Nanobody variants against a Haloferax MarR family transcriptional regulator

A glutamate on a strand of this Haloferax MarR family transcriptional regulator offers a binder two things at once: a backbone to pair with and a negative charge. A tyrosine and a valine flank it. Every structure and binding effect described here is computed rather than measured.

Target sequence: MTPEQGGHTPLSPRAKQAFEHLQPIIDEYESGMPVTDARQQLQSADQDPDAVDELLNKGYLYEVEGRVYVT

Starting nanobody: QVQLQESGGGLVQPGGSLRLSCAASGFTFSDHFMSWVRQAPGEGREWVSVINLGNGRAYYVDSVKGRFTIARDNVKNTLYLLMDSLKSDDTAVYYCAKYSGFRFSLRNAYWGQGTQVTVSS

Here is the predicted structure of the unmutated complex.
Amino acid sequence: MTPEQGGHTPLSPRAKQAFEHLQPIIDEYESGMPVTDARQQLQSADQDPDAVDELLNKGYLYEVEGRVYVT
Amino acid sequence: QVQLQESGGGLVQPGGSLRLSCAASGFTFSDHFMSWVRQAPGEGREWVSVINLGNGRAYYVDSVKGRFTIARDNVKNTLYLLMDSLKSDDTAVYYCAKYSGFRFSLRNAYWGQGTQVTVSS
């Protein structure tokens, strides 16, 4: 009934791992985290940087002007 | 039909204040992320502020932090931008934008007609 709320579709294991890693970091940013930095954080943690796309597509994150925020 | 009507713009002196409104209809207002975007003369559009649906946290471009406040009224289906301590650099057409996904870009936004803000002595 509310298609734009996000966060309702279950995450794949890789995306769940990525969200758990990124969420506390992003939550500390007042101005959001650059998408490129978010991908680099995952790569540095030996995770899949493309997991950011699943998080955005499923609404666990949203993106404004190249920066990501927790929904 | 989606309709967004911005209002509240005008001519103000530096240091002045304005409150912009965006009256929304044609969709379930509380279900959609919305933001303010501005376009200065001869420039591209610049994101100004967004308010998070879930937790109500507001985010701002650095140049307006501490001076602008975004607010959302789900009863009146209206988005607001309270602008204080206005500077000449704030002169622009201000638009509200409605998004249909979680990537908020010009390509996937519905725009209002805009309201002109002019900061001049």
């Amino acid at each position: 009934m509310t298609p734009e709320q996000g966060g309702h579709t279950p995450l794949s294991p890789r995306a769940k791992q990525a969200f758990e890693h990124l969420q506390p970091i992003i939550d500390e940013y007042e101005s959001g985290m650059p998408v490129t930095d978010a991908r680099q954080q995952l790569q540095s943690a030996d995770q899949d940087p493309d997991a950011v796309d699943e998080l955005l597509n499923k609404g666990y994150l949203y993106e404004v002007e190249g920066r990501v925020y927790v929904t | 039909q989606v309709q967004l009507q911005e209002s509240g713009g005008g001519l103000v002196q530096p240091g002045g204040s304005l409150r912009l409104s965006c009256a929304a209809s044609g969709f379930t207002f509380s279900d959609h992320f919305m933001s303010w975007v501005r376009q200065a003369p001869g420039e591209g559009r610049e994101w100004v502020s967004v308010i998070n649906l879930g937790n109500g946290r507001a985010y701002y471009v650095d140049s307006v932090k501490g001076r602008f406040t975004i607010a959302r009224d789900n009863v009146k289906n209206t988005l607001y931008l309270l602008m204080d301590s206005l500077k000449s650099d704030d002169t622009a057409v201000y638009y509200c934008a409605k998004y249909s996904g979680f990537r908020f870009s010009l390509r996937n936004a519905y725009w209002g007609q805009g309201t002109q803000v002019t900061v001049s002595s």

Numbering runs sequentially along each chain, without an antibody scheme. That glutamate is E63, and the starting binder's CDR3 residues F102 and F104 form backbone hydrogen bonds with it. Binder F33 rests against target Y62, W47 against V64 and E65, and Y59 against E30 and Y69.

Swap in F104I, S105R and R107E, all in CDR3, and the nanobody ends up a stronger predicted binder. I104 gives up the phenylalanine's contact with target Y62, keeps V64, and pairs with the backbone of E65 as well as E63. R105 forms a salt bridge to target E63 where serine had no lasting partner, while position 107 stays unengaged. The charge pairing plausibly helps, though the edits share the credit. This variant becomes the current lead.

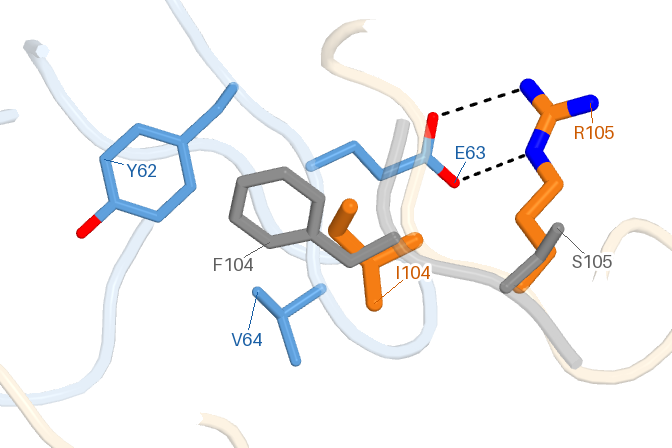
F104I and S105R beside target Y62, E63 and V64, with old side chains gray, new ones orange and target residues blue. These views use one predicted model apiece and draw its polar contacts as dashes; a bond that most other predictions lack is treated as absent in the text.

It seems that D31K, V50W and R103F, placed in the current lead, favor predicted binding. In CDR2, valine touched only target V64, whereas W50 also reaches Y69 and hydrogen-bonds to Y62. In CDR1, K31 removes a like-charge pairing with target E4. F103 keeps target L56 and touches E63, but sacrifices arginine's salt bridge to D53 and hydrogen bond to N57. All three edits carry forward.

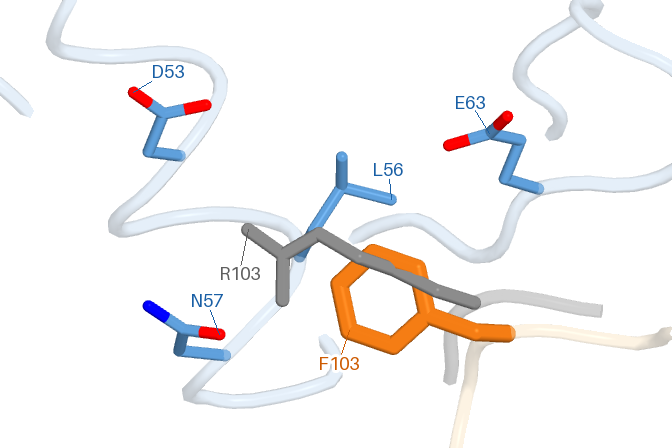
R103F with target D53, L56, N57 and E63.

The variant with N52G, Y59F and G101Y is predicted to bind far worse. In the lead, binder Y59 lies against target E30 and Y69, while N52 and G101 only graze T71 and P3. The variant cannot be placed reliably, so its contacts offer no explanation. The lead stands.

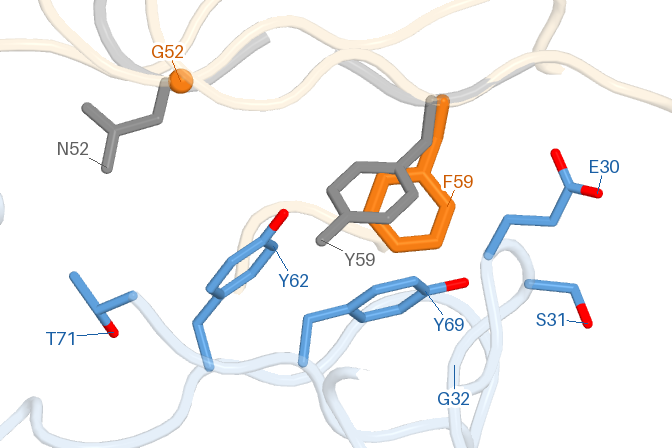
Y59F and N52G overlaid on the lead's pose, near target E30, Y62, Y69 and T71.

Assessed with W50S, F102W and R105P, the binder falls far below the current lead in predicted binding. No dependable pose emerges. Serine removes the ring spanning target Y62, V64 and Y69, tryptophan may crowd the space F102 occupies between Y62 and the target's N-terminus, and proline may distort CDR3. None is kept.

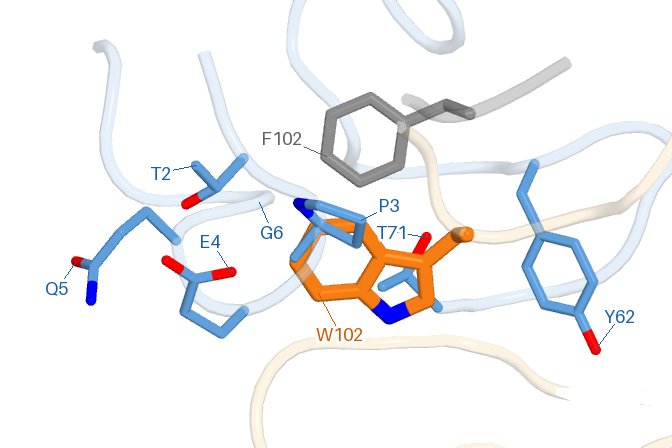
F102W overlaid on the lead's pose, near target T2 through G6, Y62 and T71.

Following K31R, Y59F and F103G, computed binding is sharply reduced, and the lead stays. The replaced residues touched target E4, E30 and Y69, and L56 and E63, respectively; their successors' positions are uncertain. Glycine at 103 may cost both packing and loop rigidity, though the hydroxyl lost at 59 could also matter.

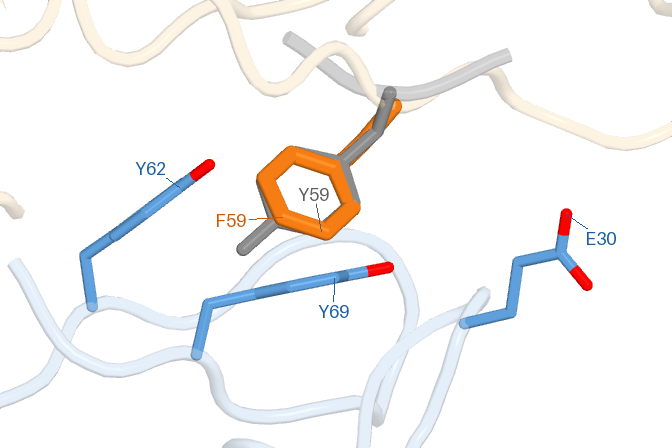
Y59F with target E30, Y62 and Y69.

Swap in K31D and F103R and the nanobody is expected to bind more strongly. R103 recovers its salt bridge to target D53 and hydrogen bond to N57 while still lying against L56, a mixed patch that seems suited to arginine's long stem and charged tip. Binder D31 now touches target Q5, and W50 loses its hydrogen bond to Y62. This becomes the current lead. It differs from the first step's design only by V50W, so the predicted gain over that design belongs to the tryptophan.

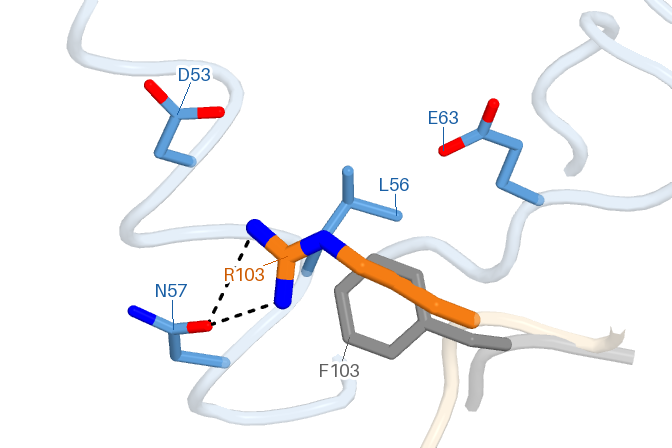
F103R with target D53, L56, N57 and E63.

It seems that F33W and G at 102, the edit F102G, are strongly unfavorable to modelled binding. G102 keeps the backbone bond to target E63 but loses the ring's packing against Q5, G6, G59 and Y62, and the binder shifts. W33 adds target T71 to its Y62 contact. The emptied space at 102 is the likelier cause, and neither edit is kept.

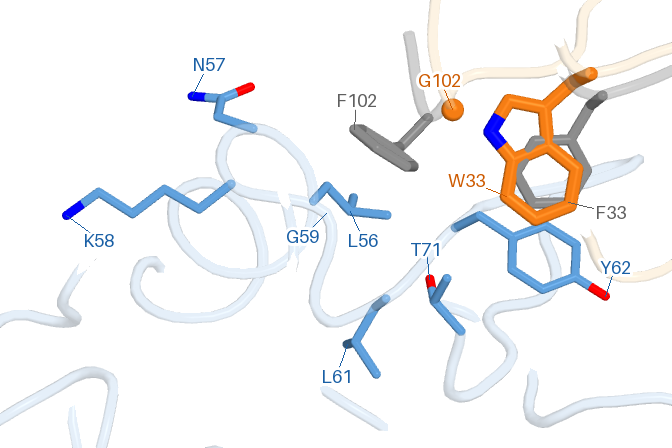
F102G and F33W with target L56, G59, Y62 and T71.

The variant with Y59I, I104D and R105N is expected to bind far worse, and is set aside. It has no trustworthy pose. In the lead, Y59 touches target Y69, I104 lies against E63 and V64, and R105 pairs with E63. Adding an acid beside that glutamate while removing its positive partner probably creates repulsion.

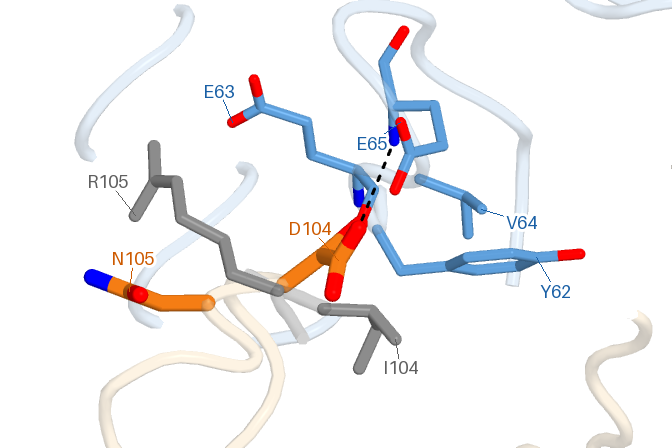
I104D and R105N with target Y62, E63, V64 and E65.

Assessed with D31Q, F33A and Y59V, the binder greatly underperforms the current lead in prediction. Q31 loses target Q5, and framework W47 loses a hydrogen bond to E65. A33 and V59 still reach target Y62 and Y69, but small side chains presumably cover those tyrosines less fully than aromatic rings do. The lead is unchanged.

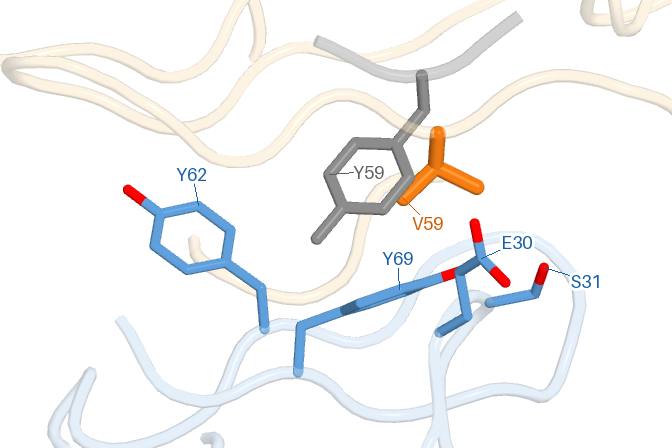
Y59V with target E30, S31, Y62 and Y69.

Following W50V and R57K in CDR2, predicted binding is greatly reduced. V50 retains target V64 but no longer reaches Y69, consistent with tryptophan's earlier advantage. Binder R57 hydrogen-bonded to the backbone of target E30, whereas lysine merely brushes V70 and T71. Both losses may count, and the lead keeps W50 and R57.

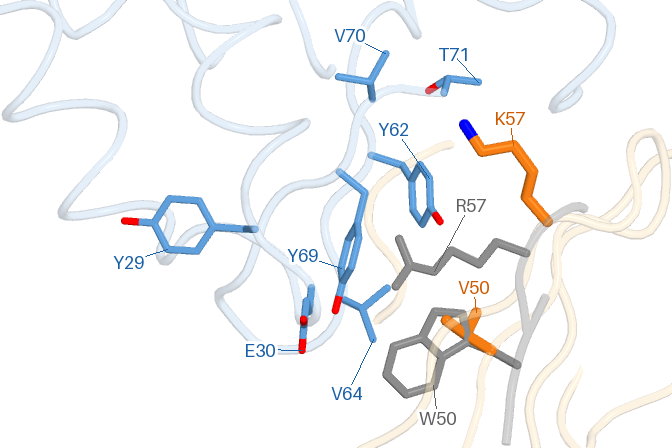
W50V and R57K with target E30, V64, Y69, V70 and T71.

Swap in R57L and I104R and the nanobody ends up a much weaker predicted binder, so neither is adopted. Its placement is unresolved. Leucine cannot supply arginine's hydrogen bond to target E30, and a long charged residue at 104 may fit poorly against V64, despite the acids nearby.

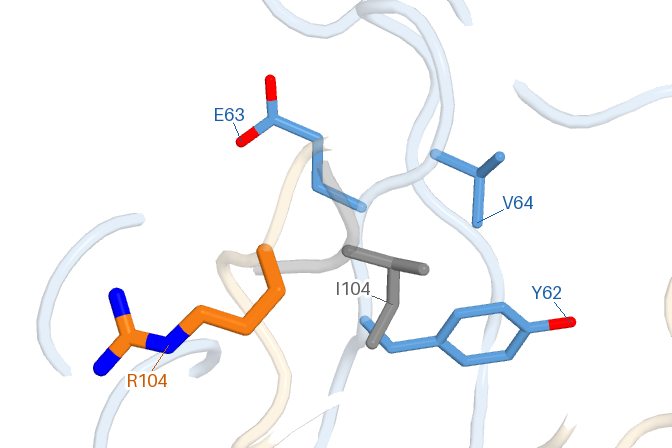
I104R overlaid on the lead's pose, beside target Y62, E63 and V64.

It seems that F33M, F102N and R105Y, placed in the current lead, are highly unfavorable to computed binding. M33 and N102 both still touch target Y62, but N102 trades packing against Q5, G6 and G59 for a hydrogen bond to the L56 backbone. Y105 replaces the salt bridge with hydrogen bonds to target E63 and G66. The new bonds apparently do not repay the lost packing and charge, and the edits are dropped.

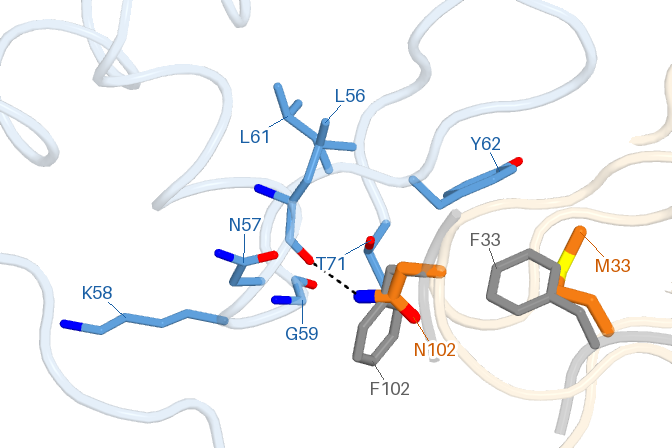
F102N and F33M with target L56, G59, Y62 and T71.

The variant with F33W, N52L and N108D is modelled as binding far worse, leaving the lead in place. No reliable complex results. Binder N52 hydrogen-bonds to target Y62 and the V70 backbone in the lead, which a leucine side chain cannot do, while N108 has no regular partner. Extra bulk at 33, against Y62, may also contribute.

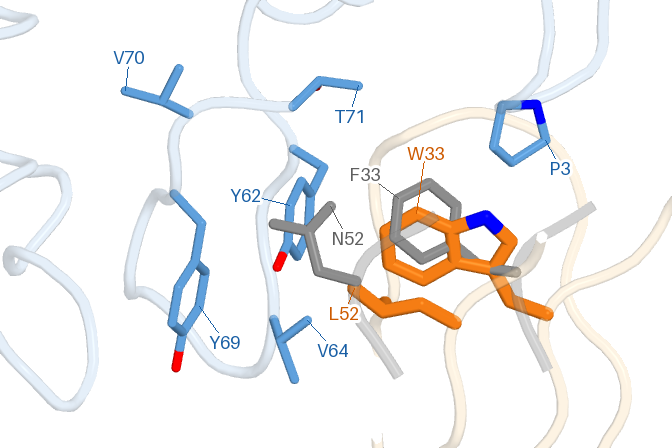
F33W and N52L with target Y62, Y69, V70 and T71.

Assessed with F102M and I104Q, the binder trails the current lead by a wide predicted margin, and both edits are discarded. These positions hold the backbone bonds to target E63. More flexible side chains, one of them polar, might support that pairing less well, but there is no credible pose to confirm it.

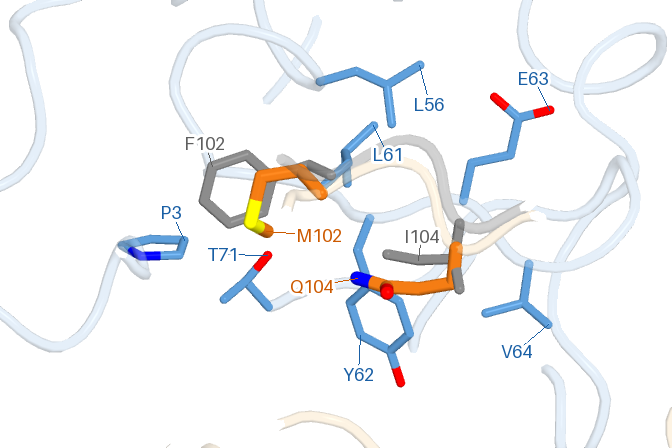
F102M and I104Q with target L56, Y62, E63 and V64.

Following L53F, F102I and I104R, expected binding drops steeply, and the lead holds. Binder L53 had no stable contact, and the variant's geometry is uncertain. Branched isoleucine may be a poor substitute for a flat ring against target G59 and Y62, and arginine again puts a charge at the position next to V64.

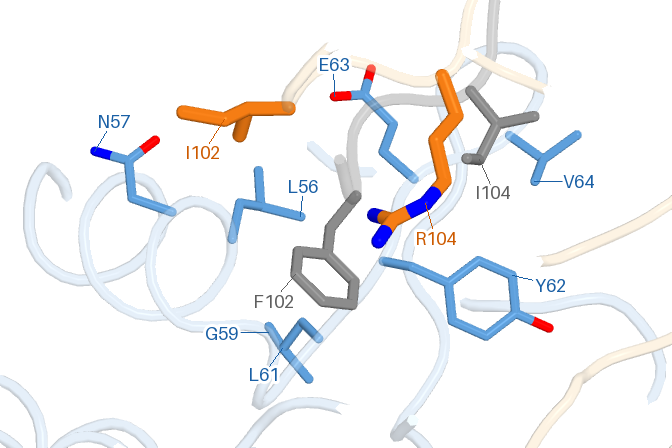
F102I and I104R overlaid on the lead's pose, near target G59, Y62, E63 and V64.

Swap in L53D, G54E and F102M and the nanobody ends up far weaker in predicted binding. M102 keeps target G59, Y62 and the E63 backbone bond, gaining L56 but losing Q5 and G6. Neither new CDR2 acid engages the target, though G54 had skimmed T71. The missing ring or added negative charge near an acidic target could be responsible. None carries forward.

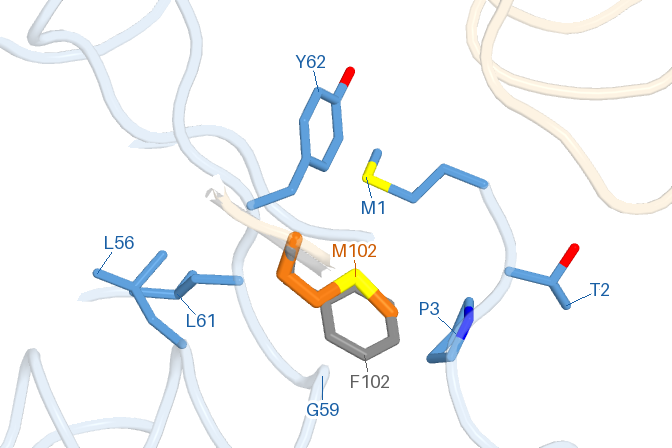
F102M with target P3, L56, G59 and Y62.

It seems that L53A and R105S are unfavorable to predicted binding, and the lead is retained. Binder position 53 has no steady partner either way, while S105 loses the salt bridge to target E63. That points to the arginine as useful, although an indirect effect of L53A remains possible.

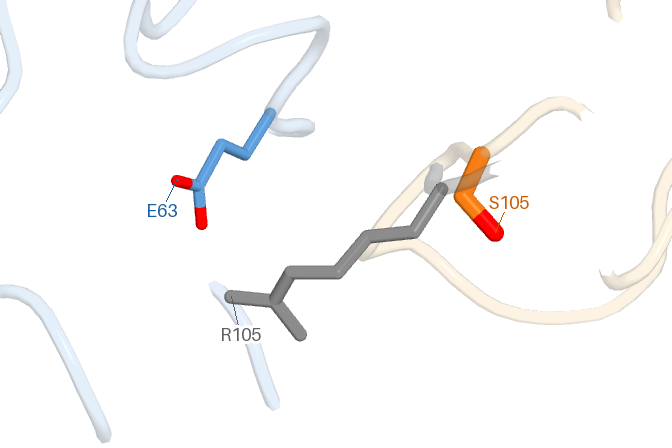
R105S with target E63.

The best design overall is the lead from the sixth step, which differs from the start by V50W, F104I, S105R and R107E. It is predicted to bind far better than the start, with moderate confidence in its modelled interface.

Its sequence: QVQLQESGGGLVQPGGSLRLSCAASGFTFSDHFMSWVRQAPGEGREWVSWINLGNGRAYYVDSVKGRFTIARDNVKNTLYLLMDSLKSDDTAVYYCAKYSGFRIRLENAYWGQGTQVTVSS

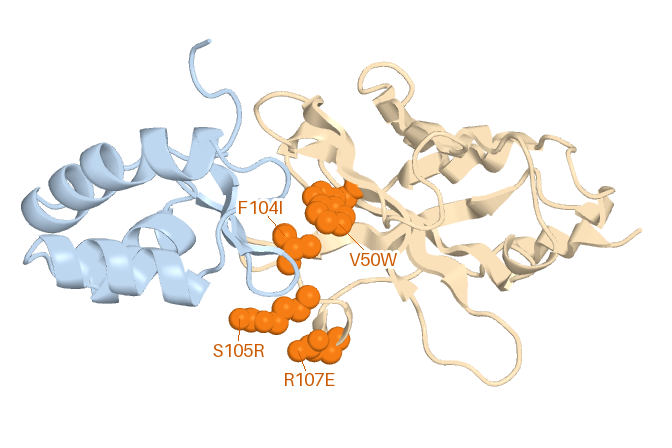
The whole final complex, with the target pale blue, the binder pale orange and side chains that differ from the start as orange spheres.

The predictions favor a binder whose CDR3 pairs with the backbone of target E63 through positions 102 and 104. They prefer phenylalanine at 102, against target Q5, G6, G59 and Y62, and a compact hydrophobic residue such as isoleucine at 104, against V64. Arginines at 103 and 105 answer the target's D53 and E63. Beside this loop, tryptophan at 50 spans target V64 and Y69 and is the only edit whose benefit is isolated. Aromatic F33 and Y59 cover target Y62 and Y69, W47 meets V64 and E65, and polar N52 and R57 bond to the target's backbone.

The predictions disfavor variants that replace F102, put polar or charged residues at 104, shrink the aromatic side chains, or remove the partners of the target's acids. Those edits all come in combinations, so each warning is an inference. Together they suggest preserving aromatic packing and complementary charge, even when a substitute offers extra hydrogen bonds.